Scientist: The starting design is an antibody Fv against protein FAM136A from Aphidomorpha.

The target sequence is: MEEEQRRMQSAVFDVLNDIDRKCLRTLQIQMHECAIECCKDTSKSIESLEVCNENCSKEVMSARNYVQNEFNNWQKRIQRCIQDCSDTASDRMSSLTNHSNENEINRYTKEAEACASNCIAKHIKLLSQLSNKIVNNVSNRKMY

The starting design is: VH: QVQLQESGPGLVKPSETLSLTCTVSGFSVMPHMLHWVRQAPGKGLEWLGVIYGDFWTFYNTPFTSRLTISVDTSKNQFSLKLSSVTAADTAVYYCARTDDVALGHWGQGTLVTVSS VL: EIVLTQSPDFQSVTPKEKVTITCRASQSVFSSLHWYQQKPDQSPKLLIKHAKTLESGIPSRFSGSGSGTDFTLTINSLEAEDAATYYCQQYYLLPLTFGQGTKLEIK

The two are predicted to dock like this:
């Protein structure tokens, strides 16, 4: 179980780096270029300069919010999958008699752990699809 | 040496937003899972939420509508904002890092009092 | 959410005695349970991870046991510096949860 969680963390980090390299870095560069132009206009008041800089960051912030929402939805699907595994095991154990031995309980527990590990592995495999969706939507400025 | 340090105002008025920052050193905020945990005076530990990079967050159920956790990679910091606070939000707030699927490194904590 | 119930809430103990603290989970967390020590006015400190693995730098008098729903933290020869509040914590499902804590005091 711990090993699958470590694999998930590594896989997510690799996907975040991939999304950054393919689309978010470009938006960050554009934000900084925009902010340089704000600063070059010395006729702006301090307040106008702050508004100018805020406007420069709007697209980057929108893209980051979009990516966060997509990962939150993906993570919620994993948690639902794992919870179904736990609920199934609980239902099976609740049907055991008071005379059931620990071998039956141990078997259902191992099945639930394998089920949960499979949930993680399955959703790790979906990360490439998620990354491609995000990169496409951010690159085409369709961040909904 | 891995270190985490909380900072922010110690006093916040009811209905306002509590805002805290955790500055980390000895590691980059990425690729680590970073947490906020709080402890009301004389009470136990309460997990608030986690962030991984800029993109993956999960908030404890009571806080899903009020809590925002974010990362600033350029400053090597992550932050907490808790809106619409009441006296019940008075607590010591800790930042922490996951190490090998456990909370292995903790900040020193900072007390935030919600009072008029 | 997974509820962790510790027992006892409070215990007054004599130095060099064996101390046992229990943690019960509302559903199986397998081995994804950790123990923390918190001394007065200090932050929590990880003692035992994955139910049984002693964290680096923690004295060998601390040990953990259990899996599934029932877990135990044992201090085999209590020292005065072990006066603290002890928390179990699960890292199996989000939201992460802590037990209510067990406070140990020295007689």
């Amino acid at each position: 179980m711990e090993e699958e969680q470590r694999r998930m963390q590594s896989a997510v980090f690799d996907v975040l780096n991939d999304i950054d390299r393919k689309c978010l870095r470009t938006l960050q560069i554009q934000m900084h270029e925009c902010a340089i132009e704000c600063c070059k206009d010395t006729s702006k008041s301090i307040e106008s300069l702050e508004v100018c800089n805020e406007n420069c960051s709007k697209e980057v912030m929108s893209a980051r919010n979009y990516v966060q929402n997509e990962f939150n939805n993906w993570q919620k699907r994993i948690q639902r999958c794992i919870q179904d595994c736990s609920d199934t095991a609980s239902d099976r154990m609740s049907s055991l008699t008071n005379h059931s031995n620990e071998n039956e309980i141990n078997r259902y527990t191992k099945e639930a752990e394998a089920c949960a590990s499979n949930c993680i592995a399955k959703h790790i495999k979906l990360l490439s699809q998620l990354s491609n969706k995000i990169v496409n939507n951010v690159s085409n400025r369709k961040m909904y | 040496q891995v270190q985490l340090q909380e900072s922010g105002p110690g006093l916040v008025k009811p209905s306002e937003t509590l805002s805290l920052t955790c500055t980390v050193s000895g590691f980059s905020v990425m690729p680590h899972m970073l947490h906020w945990v709080r402890q009301a005076p004389g009470k136990g530990l309460e997990w608030l939420g986690v962030i991984y990079g800029d993109f993956w967050t999960f908030y404890n159920t009571p806080f899903t509508s009020r809590l925002t956790i974010s990362v600033d990679t350029s400053k090597n910091q992550f932050s907490l904002k808790l809106s619409s606070v009441t006296a019940a939000d008075t607590a010591v707030y800790y930042c922490a890092r996951t190490d090998d699927v456990a909370l292995g490194h903790w900040g020193q904590g900072t007390l935030v009092t919600v009072s008029s | 959410e997974i509820v962790l119930t510790q027992s006892p809430d409070f215990q007054s103990v004599t130095p060099k005695e064996k101390v046992t603290i229990t943690c019960r989970a509302s559903q199986s967390v397998f081995s994804s349970l950790h123990w923390y020590q918190q001394k007065p006015d200090q932050s929590p400190k990880l003692l035992i991870k994955h139910a049984k693995t002693l964290e680096s730098g923690i004295p060998s008098r601390f040990s953990g046991s259990g899996s599934g729903t029932d877990f135990t933290l044992t201090i085999n020869s209590l020292e005065a510096e072990d006066a603290a509040t002890y928390y179990c914590q699960q890292y199996y499902l989000l939201p992460l949860t802590f037990g209510q804590g067990t406070k140990l005091e020295i007689k």

How does it sit on the target?

Colleague: The structures and outcomes here are all computed, so treat them as plausible predictions that no measurement has confirmed. Numbering is sequential along each chain, and I call binder residues heavy or light.

The site is almost entirely helical. Heavy F55 rests against a hydrophobic patch of target L16, L24, V67 and F71, while heavy P31, M33 and Y52 cover target Q9, V12 and F13. Salt bridges join heavy D54 to target R64 and heavy D100 to target R6. Light S31 and H50 hydrogen-bond to target E2, light Y92 and L93 meet target I82, and light F30 lies along target T109, A112 and E113. This is our initial baseline.

Scientist: What does heavy L34Q, in CDR-H1, do?

Colleague: It is predicted to be neutral, so the baseline stays. Neither leucine nor the more polar glutamine makes lasting contact with the target, which may be why the change matters little.

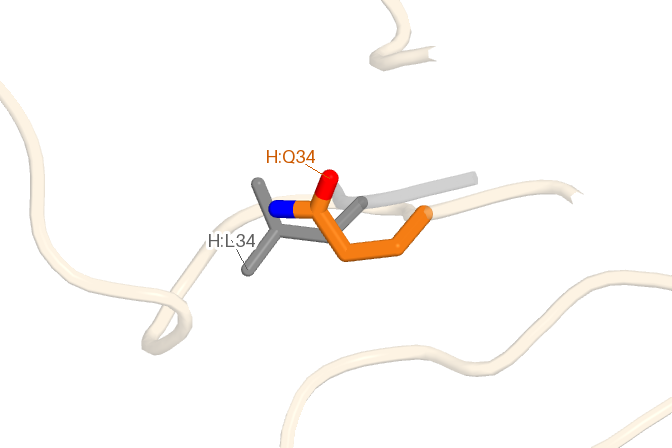
Heavy L34Q, with the old side chain gray and the new one orange; target residues, blue in close-ups, are too distant to appear here. Dashes in these pictures mark polar contacts in a single prediction; the text counts only contacts that most of the models share.

Scientist: And light L93S, in CDR-L3?

Colleague: That variant ranks far worse, and we keep leucine. Light L93 sits against target I82, whereas with serine there is no reliable prediction of how the binder sits. A small polar side chain probably cannot replace that hydrophobic contact, though this is an inference from the baseline.

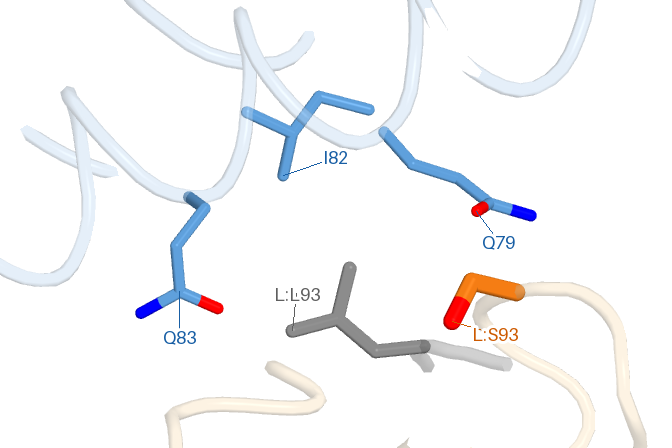
Light L93S with target Q79, I82 and Q83.

Scientist: How does heavy V101L fare in CDR-H3?

Colleague: It ranks better and becomes the baseline. Valine touches target Q5, and leucine reaches target E2 as well. Its extra length plausibly covers more of the nonpolar stems of these polar residues. Elsewhere, heavy Y52 trades its packing against target Q9 for target L16.

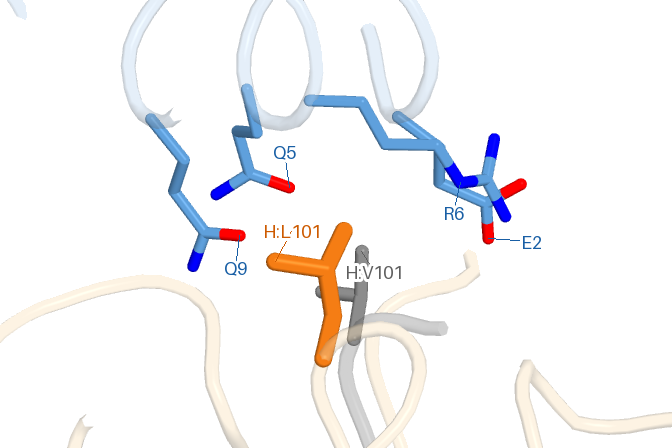
Heavy V101L with target E2, Q5, R6 and Q9.

Scientist: What about heavy L101W at the same position?

Colleague: It is predicted to be strongly deleterious, so leucine remains. The baseline fits against target E2 and Q5, but the tryptophan variant cannot be placed on the target with confidence. Taken with valine, this suggests a space that rewards a little more reach but cannot hold a bulky, rigid ring system.

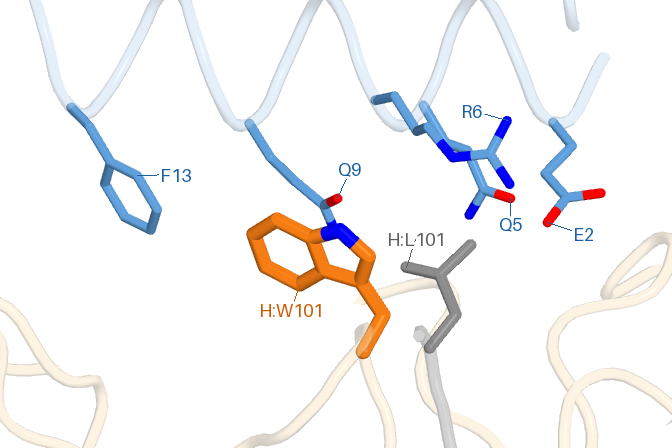
Heavy L101W with target E2, Q5, R6, Q9 and F13.

Scientist: In CDR-L2, what happens with light H50N?

Colleague: It ranks worse, and histidine is retained. Histidine both hydrogen-bonds to target E2 and lies against it, while asparagine keeps only the bond. The ring's surface therefore seems to matter. Light L94 gains packing against target Q79, apparently without making up the difference.

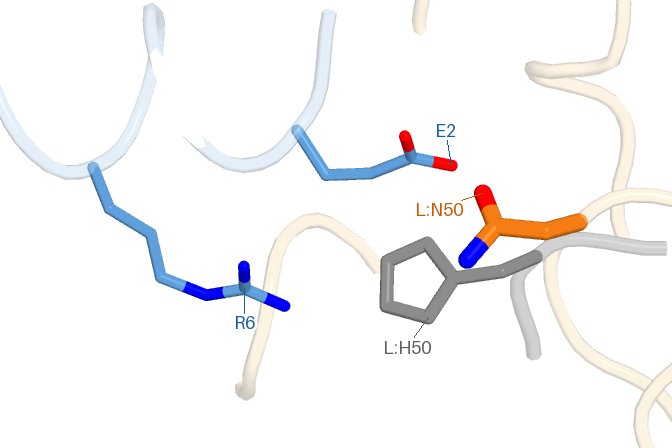
Light H50N beside target E2 and R6.

Scientist: And light S31H, in CDR-L1?

Colleague: It ranks about the same and is not carried forward. In the current baseline, the serine no longer holds its starting hydrogen bond to target E2 steadily, and histidine finds no consistent partner either. Light L94 picks up packing with target Q79, while heavy Y52 loses target L16.

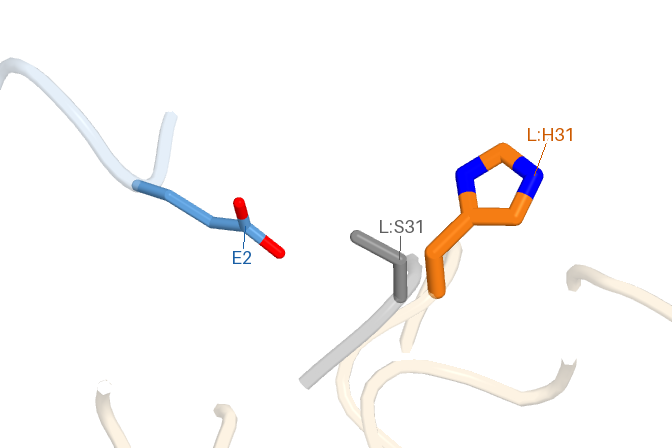
Light S31H beside target E2.

Scientist: What comes of heavy T57R, in CDR-H2?

Colleague: The change is predicted to be neutral, so threonine stays. In this baseline it only grazes target Q68 and N72. Arginine lies against target Q68 and hydrogen-bonds to it, yet the added contact brings no clear advantage. Perhaps the cost of ordering a long, charged side chain offsets it.

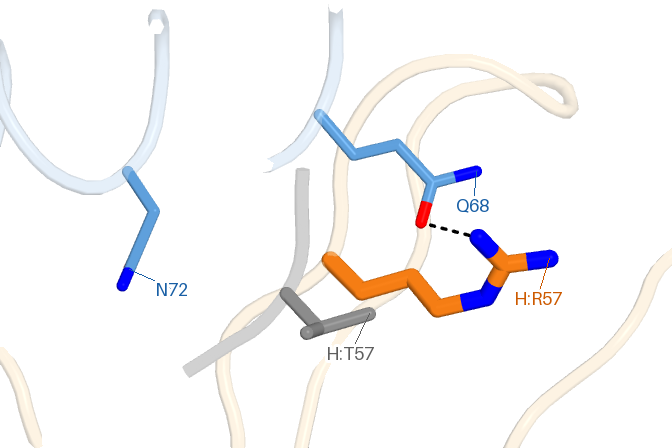
Heavy T57R with target Q68 and N72.

Scientist: In that same loop, how does heavy Y52I do?

Colleague: It ranks far better, giving us a new baseline. Tyrosine contacts target V12 and L16, whereas isoleucine meets target F13. The neighbours adjust too: heavy M33 gains target F13, and heavy W56 gains target V12 and W74. My reading is that a compact aliphatic side chain lets the surrounding loops settle more closely on this hydrophobic face.

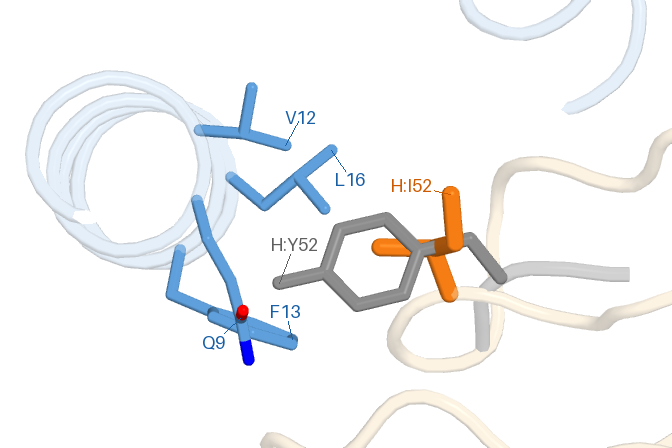
Heavy Y52I with target Q9, V12, F13 and L16.

Scientist: What about light Y92L, in CDR-L3?

Colleague: It is predicted to be beneficial and joins the baseline. Both side chains lean on target I82, so the direct contact does not explain the gain. Light F30 now reaches target A116, which hints that the smaller leucine allows a snugger fit nearby.

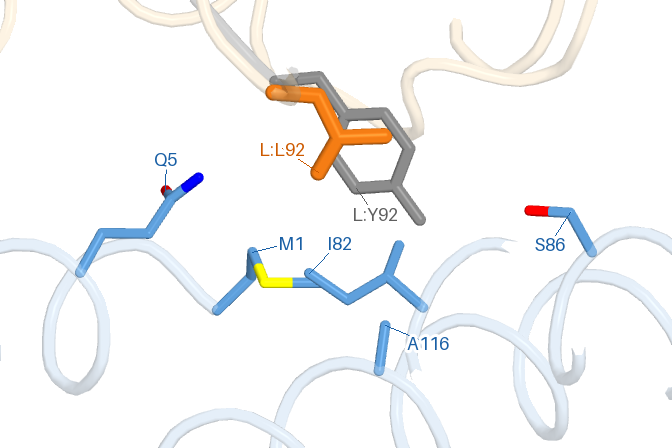
Light Y92L with target M1, Q5, I82, S86 and A116.

Scientist: And heavy W56L, back in CDR-H2?

Colleague: This variant ranks better and takes over as the baseline. Tryptophan spreads across target V12, Q68, F71, W74 and Q75 and hydrogen-bonds to target N72. Leucine keeps target Q68 and F71, gives up the rest, and adds target L16, which heavy F55 releases. Meanwhile, heavy F58 comes against target F71 and Q75. The loop as a whole may fit better around the smaller residue, even though that residue touches less.

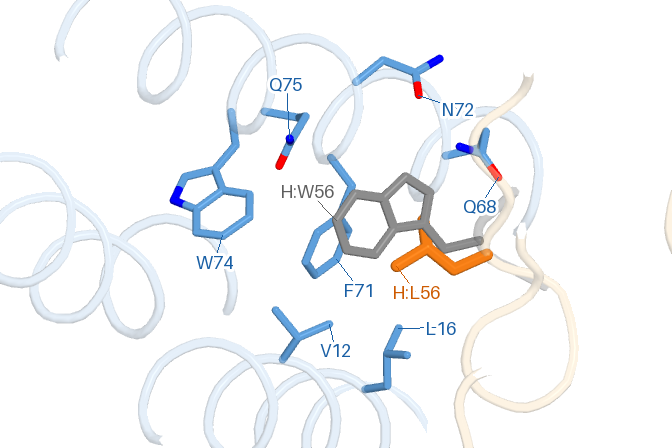
Heavy W56L with target V12, L16, Q68, F71, N72, W74 and Q75.

Scientist: How does heavy M33L, in CDR-H1, compare?

Colleague: It ranks level with the baseline, which keeps methionine. Either residue rests on target Q9 and F13, so a similarly sized hydrophobic side chain appears to do the same job.

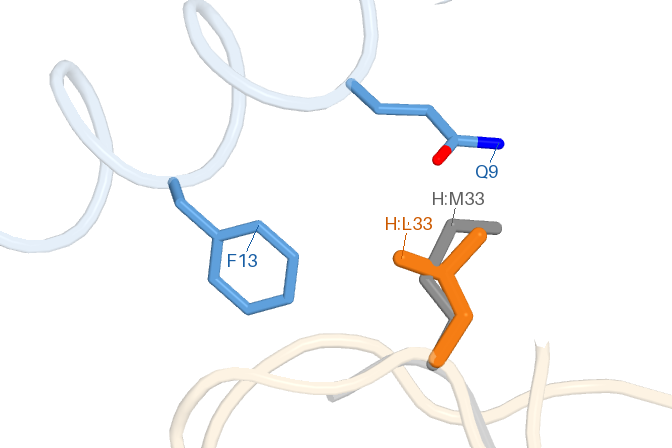
Heavy M33L beside target Q9 and F13.

Scientist: What does light L93F do in CDR-L3?

Colleague: It is predicted to be neutral, and leucine stays. Both contact target Q79 and I82, and heavy F58 additionally touches target N72 in the variant. Given the serine result, this position seems to need hydrophobic bulk, whether aliphatic or aromatic.

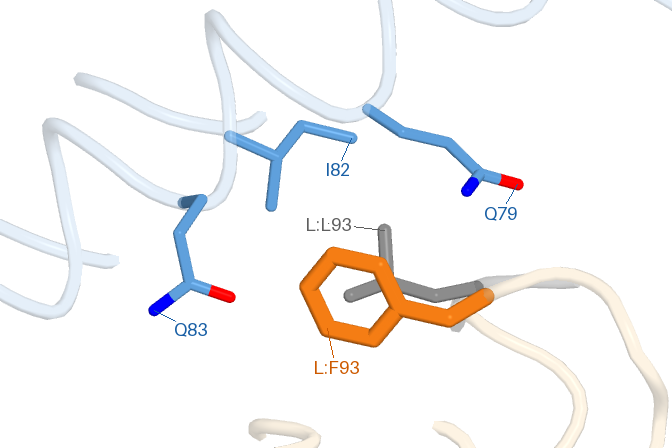
Light L93F with target Q79, I82 and Q83.

Scientist: And heavy I52L, in CDR-H2?

Colleague: The ranking hardly moves, so we keep isoleucine. Leucine preserves the contact with target F13. Where the side chain branches seems to matter much less than being compact and nonpolar compared with tyrosine.

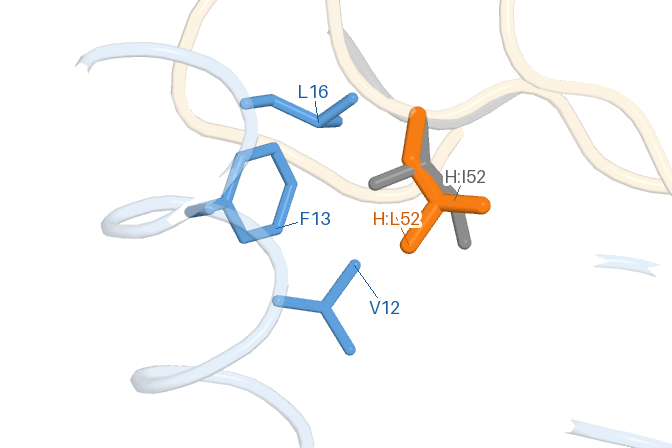
Heavy I52L with target V12, F13 and L16.

Scientist: What happens with heavy D100E, in CDR-H3?

Colleague: It ranks about the same, leaving aspartate in place. Both acids form a salt bridge with target R6, whose flexible side chain can presumably accommodate glutamate's extra length.

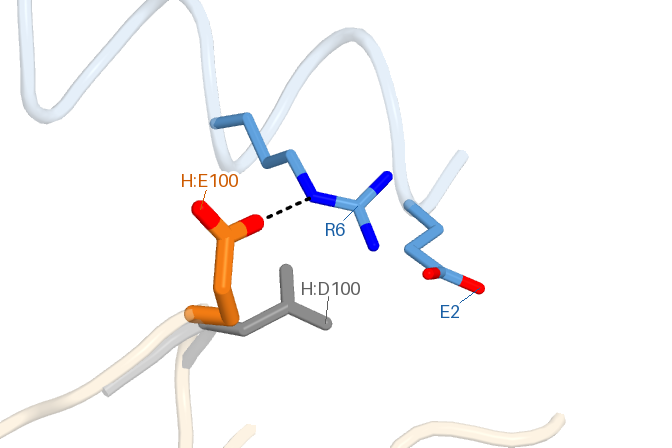
Heavy D100E beside target E2 and R6.

Scientist: Which design is best overall?

Colleague: The one combining heavy Y52I, W56L and V101L with light Y92L. It ranks far better than the start, and its interface is predicted with confidence.

Its sequence is: VH: QVQLQESGPGLVKPSETLSLTCTVSGFSVMPHMLHWVRQAPGKGLEWLGVIIGDFLTFYNTPFTSRLTISVDTSKNQFSLKLSSVTAADTAVYYCARTDDLALGHWGQGTLVTVSS VL: EIVLTQSPDFQSVTPKEKVTITCRASQSVFSSLHWYQQKPDQSPKLLIKHAKTLESGIPSRFSGSGSGTDFTLTINSLEAEDAATYYCQQYLLLPLTFGQGTKLEIK

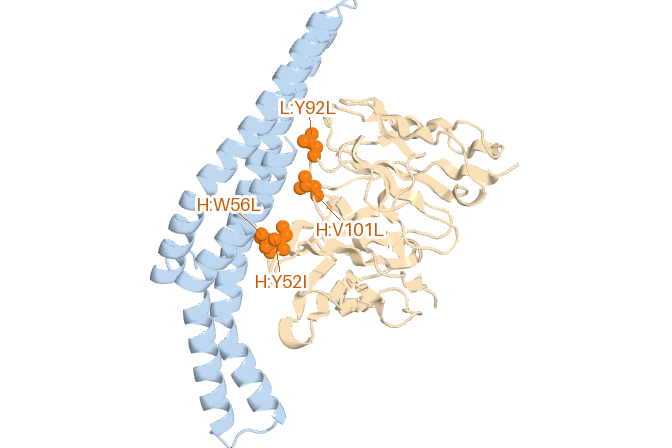
The final complex, with the target pale blue, the binder pale orange and the side chains that differ from the start as orange spheres.

Scientist: So what does this target want from a binder?

Colleague: The predictions favor medium-sized aliphatic side chains against its helices. That means isoleucine or leucine at heavy 52 and methionine or leucine at heavy 33, both on target F13. Leucine is favored at heavy 56, against target L16, Q68 and F71, and at heavy 101, along target E2, Q5, R6 and Q9. Over target I82, they favor leucine at light 92 and leucine or phenylalanine at light 93.

Among polar contacts, histidine is preferred to asparagine at light 50 for target E2, and either acid serves at heavy 100 for target R6. The modelled interface also includes the salt bridge from heavy D54 to target R64 and the aromatic packing of heavy F55, heavy F58 and light F30, though no variant tests those positions.

The predictions argue most strongly against serine at light 93, tryptophan at heavy 101 and tyrosine at heavy 52. They also disfavor tryptophan at heavy 56, tyrosine at light 92 and the shorter valine at heavy 101. Extra contact alone, as with arginine at heavy 57, need not help. What they seem to favor is a side chain that fills its space while leaving its neighbours room to reach the target.